Recognition of cold shock protein CspA by an antibody Fv

The target is cold shock protein CspA from Alphaproteobacteria: MAAGTVKWFNAQKGFGFIQPEDGSADAFVHISAVEQAGQQTLSEGQAVTYDLERGRNGKSSAVNLKIG

The starting binder is an antibody Fv: VH: QVQLPESGPRLVKPSETLSLTCSVSGESITREKNFYTWIRQHPGKGLEWIGNIYYMEPTKYSPSLKTRLTISIDTSKNQFYLRLNSATAADTAVYYCARVHVIKLSGGGTTSVMDVWGQGTTVTVSS VL: DIVMTQSPLSLPVTPGEPASISCRSSQSLLLSNGKNYLDWYLQKPGQSPQLLIYLASKRASGVPDRFSGSGSGTYFTLKISRVEAEDVGVYYCMQNHDALDTFGQGTKVEIK

In silico complex, binder last:
Amino acid sequence: MAAGTVKWFNAQKGFGFIQPEDGSADAFVHISAVEQAGQQTLSEGQAVTYDLERGRNGKSSAVNLKIG
Amino acid sequence: QVQLPESGPRLVKPSETLSLTCSVSGESITREKNFYTWIRQHPGKGLEWIGNIYYMEPTKYSPSLKTRLTISIDTSKNQFYLRLNSATAADTAVYYCARVHVIKLSGGGTTSVMDVWGQGTTVTVSS
Amino acid sequence: DIVMTQSPLSLPVTPGEPASISCRSSQSLLLSNGKNYLDWYLQKPGQSPQLLIYLASKRASGVPDRFSGSGSGTYFTLKISRVEAEDVGVYYCMQNHDALDTFGQGTKVEIK
């Protein structure tokens, strides 16, 4: 479980980035995770909590998003 | 300065695979606000979007080409690729690669624009 | 797919005169943030396309102020207040409303 602030999100292209509060590398977030959290998009500056899930390509993305 | 030269064979035989490379120079292909696209232009016709690729994501493809199309990326070579299987004469076109840059809006939200284009490469599919 | 329809397809112009190009979309390009996701590109003879206008009305960097875009929803207009010889080429509108980009057919502007 990690916490961060939305850096930016583009709903049309379906992805964006979260800035972790611990100062680690920005976390990629796909629109599918946003929709699973009941949202259509994310706003810059929005506080979120999430898990990092390592994909089959070896790259991590934010999943299990919770707003707030 | 960012440049996106396209390269690959200019003549492709029918039923073979059309394969192109876009080399990104002047910046890393992994910059988070940038993603990449292939566009083509048939002789005497307009622009047609083929698909987008972002280094962290599965590709997005034009529905009309999806069954024959693969777009891939190699971050270590700073390149992305187009493969179009089972080529026909209808695939004859000038092929462009372009950078899509995400712009943050002052009132909130984002947009994206194709702000850097390659010079284009002509591919002819003919016997 | 969102279908984009341009008019006219061919536009002969006299230098110094105004020009106007229209673009219609099969669906509204207005999103809930109040922005119209419609871009204009220019392809000069022998060149790659270049961005001209984004979000219906915002000029890209380096684009002269004689170019202006307007419109909302399903109907958009690009205007050139005084056409110059360097403005010849093919103008494309493009919807940036969803993940599946689509272009209009293009409007060829040429000196008559």

Residues are numbered sequentially along each chain. All structures and effects described here come from computation, not from experiment.

The site is a face of the target whose strands expose Trp8, Phe15, Phe17, Phe28 and His30, bordered by Gln12, Lys13 and other polar residues. At the start, heavy-chain Tyr54 lies against these phenylalanines, and heavy-chain Lys33, Val102 and Lys104 gather around the tryptophan. Salt bridges join heavy-chain Glu32 to target Lys7, heavy-chain Lys104 to target Glu44, and light-chain Asp101 to target Lys13.

Given light-chain leucine 31 to phenylalanine, asparagine 96 to arginine and aspartate 101 to leucine, the first design is expected to fall short of the starting Fv in binding. Originally Leu31 rests on target Gln12, while Asn96 and Asp101 offer target Lys13 a hydrogen bond and a countercharge. The variant cannot be placed reliably, perhaps because it removes an acid and adds a positive charge beside that lysine.

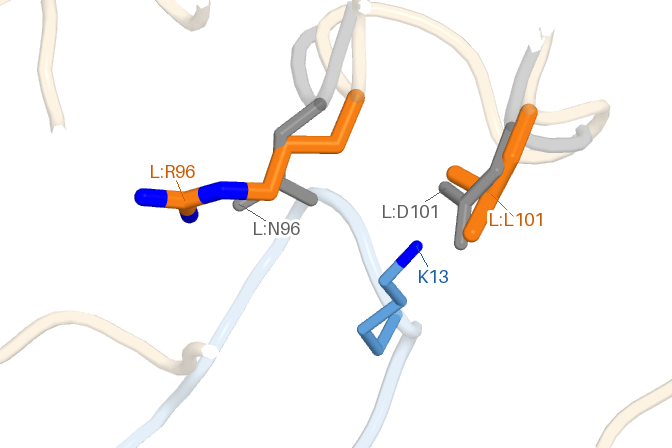
Light-chain asparagine 96 to arginine and aspartate 101 to leucine, overlaid on the earlier pose near target Lys13, with old side chains gray, new ones orange and target residues blue. Each close-up shows one of several predicted models, with close polar atoms joined by dashes; the text follows the consensus of the predictions, so the two can differ.

Following heavy-chain proline 58 to valine, predicted affinity increases greatly over the starting Fv. Proline has no consistent contact with the target, whereas valine sits against target Phe15, Phe28 and His30. Covering these rings with a compact nonpolar side chain probably outweighs the loss of contact between light-chain Leu31 and target Gln12. Val58 is carried forward.

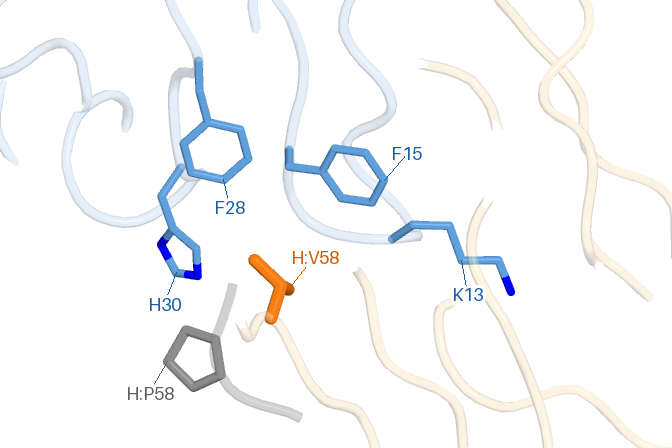
Heavy-chain proline 58 to valine, with target Lys13, Phe15, Phe28 and His30.

Carrying heavy-chain asparagine 52 to serine, valine 58 to methionine and valine 102 to leucine, the modelled complex appears less stable than the best design so far. Leu102 reaches target Asn10 as well as Trp8, but Met58 gives up target Phe28 and Ser52 loses a faint contact with target Lys13. Heavy-chain Tyr54 also parts from target Phe17 and Phe28, and heavy-chain Phe35 from the lysine. A new contact between heavy-chain Tyr55 and target Phe28 apparently does not compensate.

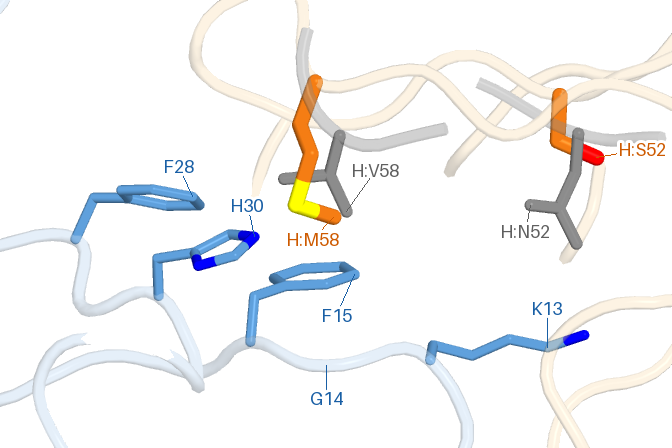
Heavy-chain valine 58 to methionine and asparagine 52 to serine, with target Lys13, Phe15, Phe28 and His30.

Given heavy-chain lysine 60 to arginine, the variant is expected to roughly equal the best design so far in binding. Both side chains only graze target Gln12 and Lys13, and arginine's further reach to target Gly14 and Ile31 is just as tenuous. Lysine stays.

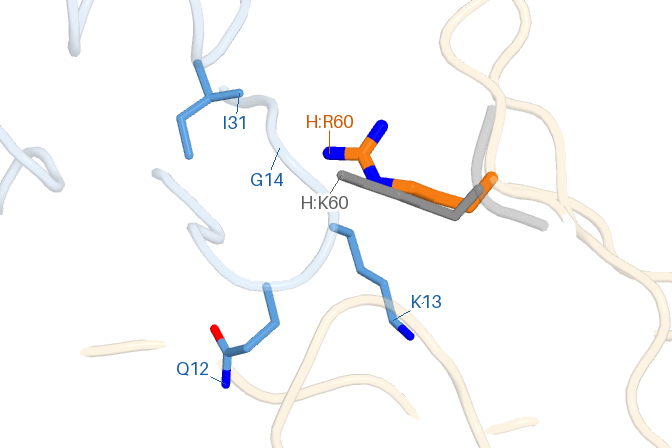
Heavy-chain lysine 60 to arginine, with target Gln12, Lys13, Gly14 and Ile31.

After light-chain tyrosine 37 to asparagine, predicted affinity remains near that of the best design so far. A marginal contact with target Gln12 disappears, as does that of heavy-chain Tyr55 with target Lys59, suggesting that neither contributes much here. The mutation is not kept.

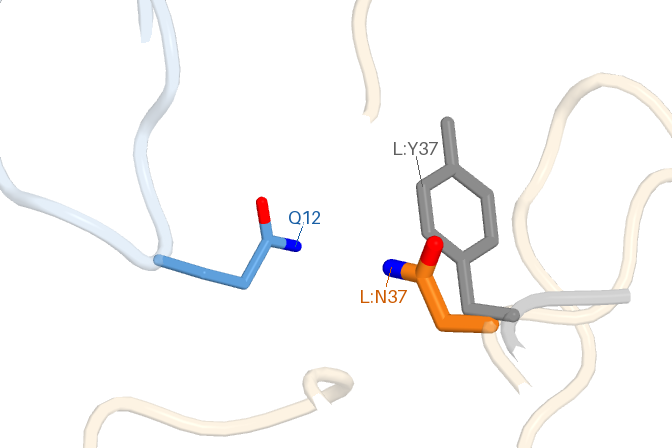
Light-chain tyrosine 37 to asparagine, with target Gln12.

With light-chain aspartate 98 to glutamate, the computed complex appears less stable than the best design so far. Either acid merely brushes target Gln12, so the contacts do not explain the decline.

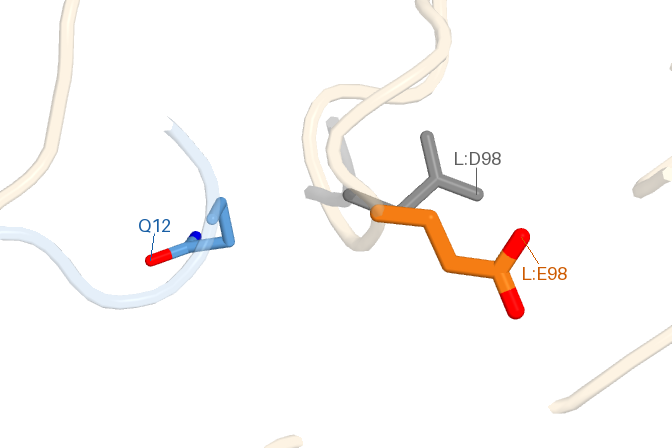
Light-chain aspartate 98 to glutamate, with target Gln12.

Given heavy-chain glutamate 32 to glutamine and tyrosine 54 to aspartate, binding is expected to fall far short of the best design so far. Glu32 pairs with target Lys7 and hydrogen bonds to target Trp8, while Tyr54 spans target Phe15, Phe17 and Phe28. No dependable arrangement emerges for the variant. Glutamine might ease repulsion from target Asp26, but it cannot form a salt bridge, and aspartate is probably costly to bury against nonpolar rings.

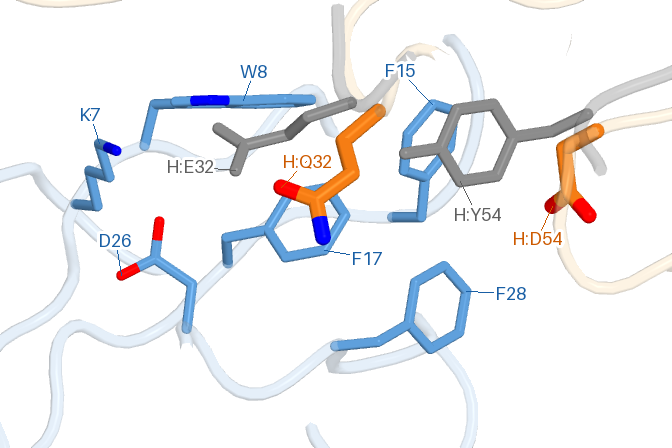
Heavy-chain glutamate 32 to glutamine and tyrosine 54 to aspartate, with target Lys7, Trp8, Phe15, Phe17, Asp26 and Phe28.

Following heavy-chain lysine 60 to histidine and light-chain asparagine 96 to glutamine, predicted affinity rises far above the best design so far. Where Lys60 only skims the target, His60 lies against target Lys13 and hydrogen bonds to its backbone. A mostly neutral ring is plausibly a better neighbor for lysine than another positive charge. Gln96 stays peripheral, while light-chain Leu31 regains target Gln12 and the backbone of light-chain Ala99 bonds to target Lys13. The mutations are not tested apart, and both are carried forward.

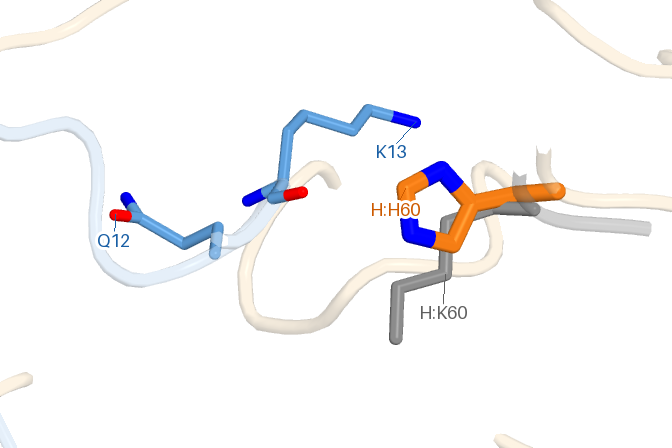
Heavy-chain lysine 60 to histidine, with target Gln12 and Lys13.

Carrying heavy-chain phenylalanine 35 to glutamine and tyrosine 54 to alanine, the modelled complex appears much less stable than the best design so far. Phe35 normally rests on target Lys13 and Phe15, and Tyr54 on the target's phenylalanine cluster. Removing both rings probably strips away much of the nonpolar contact, although the variant's placement is uncertain.

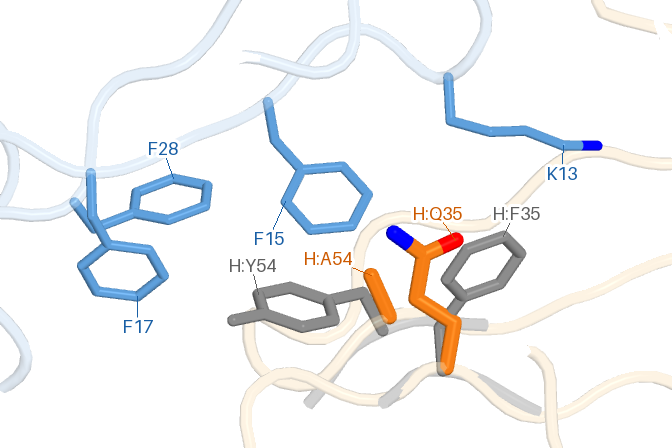
Heavy-chain phenylalanine 35 to glutamine and tyrosine 54 to alanine, overlaid on the earlier pose with target Lys13, Phe15, Phe17 and Phe28.

Given heavy-chain valine 58 to tryptophan with light-chain leucine 31 to glutamine and alanine 99 to methionine, the variant is expected to bind far more weakly than the best design so far. Trp58 keeps target Phe28 and His30 but misses Phe15, and Gln31 scarcely reaches target Gln12. Target Lys13 loses its hydrogen bonds to light-chain residue 99 and heavy-chain His60. The bulkier side chains may disturb the fit around this loop.

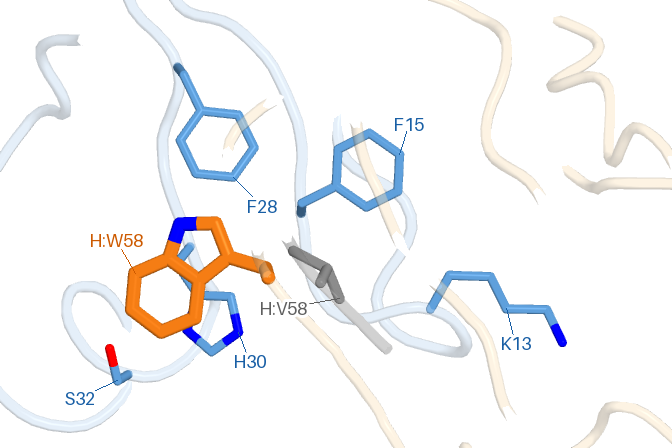
Heavy-chain valine 58 to tryptophan, with target Phe15, Phe28 and His30.

After heavy-chain phenylalanine 35 to asparagine, heavy-chain threonine 110 to arginine and light-chain aspartate 98 to lysine, predicted affinity decreases sharply from the best design so far. Beforehand Phe35 meets target Lys13 and Phe15, Thr110 lies against target Trp8, and Asp98 grazes target Gln12. The new contacts cannot be assigned, but losing a ring and adding positive charge near the lysine could both be unfavorable.

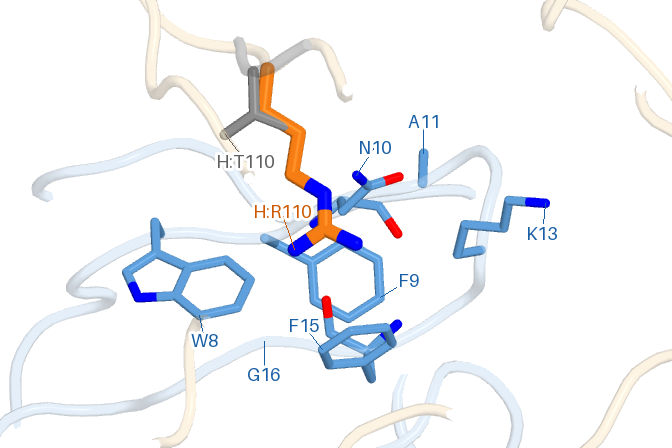
Heavy-chain threonine 110 to arginine, overlaid on the earlier pose with target Trp8, Asn10, Lys13 and Phe15.

With heavy-chain tyrosine 54 to methionine and light-chain aspartate 101 to glutamine, the computed complex appears far less stable than the best design so far. Its geometry is unresolved. Flexible methionine may be a poor substitute for a flat ring against the target's phenylalanines, and glutamine forfeits the salt bridge to target Lys13. Either change could be responsible.

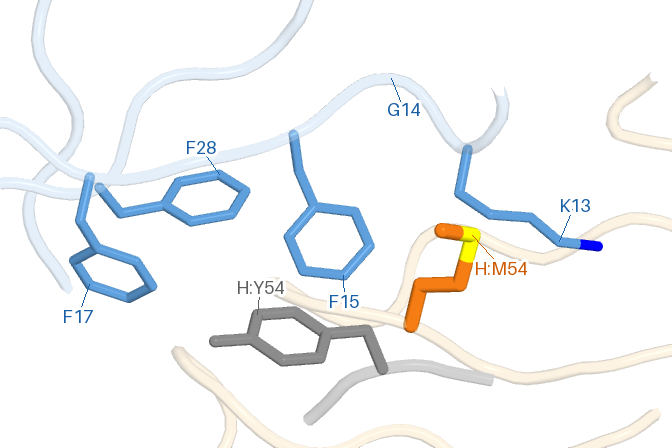
Heavy-chain tyrosine 54 to methionine, overlaid on the earlier pose with target Phe15, Phe17 and Phe28.

Given heavy-chain phenylalanine 35 to leucine, asparagine 52 to glutamine and tyrosine 54 to aspartate, the variant is expected to fall far below the best design so far in binding. Asn52 by now hydrogen bonds to target Lys13, a geometry that a longer amide may not preserve. The rings facing target Phe15 are also gone, one replaced by a charge, which may be why no convincing binding mode emerges.

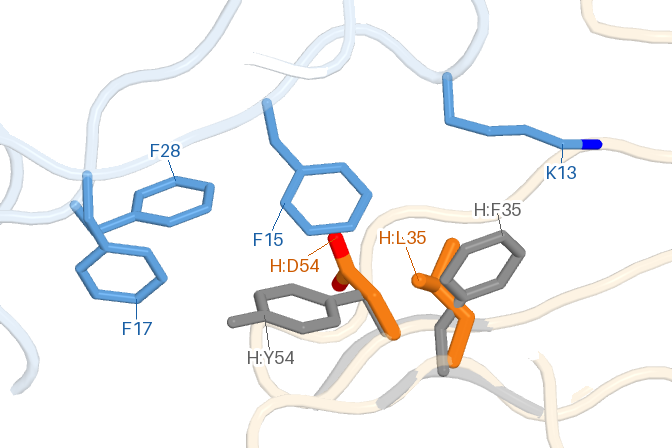
Heavy-chain tyrosine 54 to aspartate and phenylalanine 35 to leucine, overlaid on the earlier pose with target Lys13, Phe15, Phe17 and Phe28.

Following heavy-chain tyrosine 55 to phenylalanine, heavy-chain valine 102 to methionine and light-chain glutamine 96 to asparagine, predicted affinity increases over the best design so far. Where valine meets only target Trp8, Met102 extends to Asn10 and Phe15. Tyr55 hardly engages target Lys59, but the Phe55 backbone hydrogen bonds to it, and heavy-chain Glu57 adds a salt bridge there. Residue 96 remains marginal. These gains seem to outweigh the separation of heavy-chain Phe35 from target Phe15 and of light-chain Leu31 from target Gln12. All three mutations are kept.

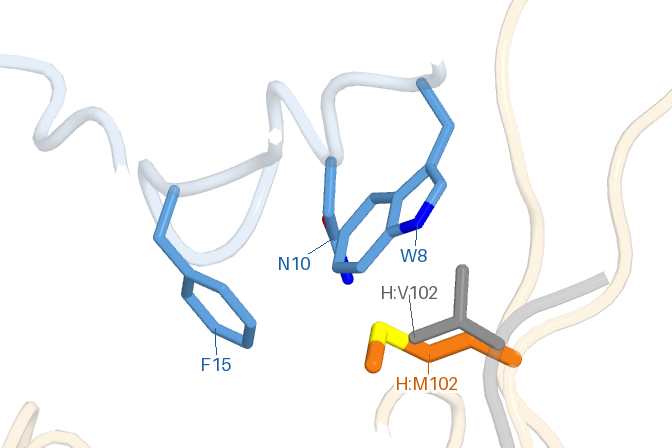
Heavy-chain valine 102 to methionine, with target Trp8, Asn10 and Phe15.

Carrying heavy-chain tyrosine 54 to tryptophan, valine 58 to isoleucine and threonine 110 to serine, the modelled complex appears much less stable than the best design so far. Thr110 now only skirts the target, whereas Tyr54 and Val58 share target Phe15 and Phe28. Enlarging both may crowd that surface, though the variant is too uncertainly placed to confirm this.

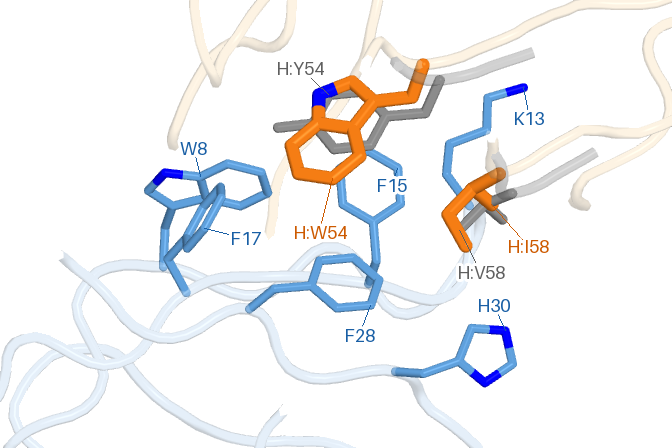
Heavy-chain tyrosine 54 to tryptophan and valine 58 to isoleucine, with target Phe15, Phe17, Phe28 and His30.

The best design overall carries heavy-chain Phe55, Val58, His60 and Met102 with the original light chain. Its interface is modelled with confidence, and it is predicted to bind far better than the starting Fv.

Its sequence is: VH: QVQLPESGPRLVKPSETLSLTCSVSGESITREKNFYTWIRQHPGKGLEWIGNIYFMEVTHYSPSLKTRLTISIDTSKNQFYLRLNSATAADTAVYYCARVHMIKLSGGGTTSVMDVWGQGTTVTVSS VL: DIVMTQSPLSLPVTPGEPASISCRSSQSLLLSNGKNYLDWYLQKPGQSPQLLIYLASKRASGVPDRFSGSGSGTYFTLKISRVEAEDVGVYYCMQNHDALDTFGQGTKVEIK

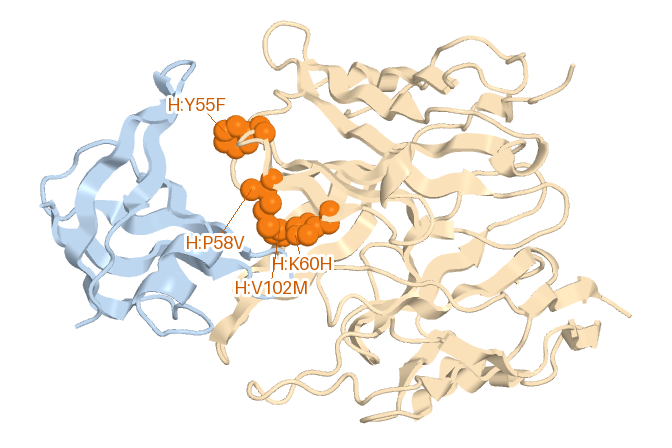
The final complex, with the target pale blue, the binder pale orange and side chains that differ from the start as orange spheres.

The predictions favor a binder that covers the target's aromatic face with well-sized, largely nonpolar side chains. In the heavy chain these are tyrosine at 54, compact valine at 58 and methionine at 102, with only valine's benefit shown in isolation. Around target Lys13 they favor heavy-chain Phe35 for packing, heavy-chain Asn52 and His60 and the backbone of light-chain Ala99 for hydrogen bonds, and light-chain Asp101 as countercharge. Heavy-chain Glu32, Glu57 and Lys104 complement target Lys7, Lys59 and Glu44, respectively.

The predictions disfavor replacing heavy-chain Tyr54 or Phe35, enlarging heavy-chain Val58, removing the acids that pair with target Lys7 and Lys13, and adding positive charge near target Lys13. Each caution rests on combined mutations, so the cost of any single change remains an inference.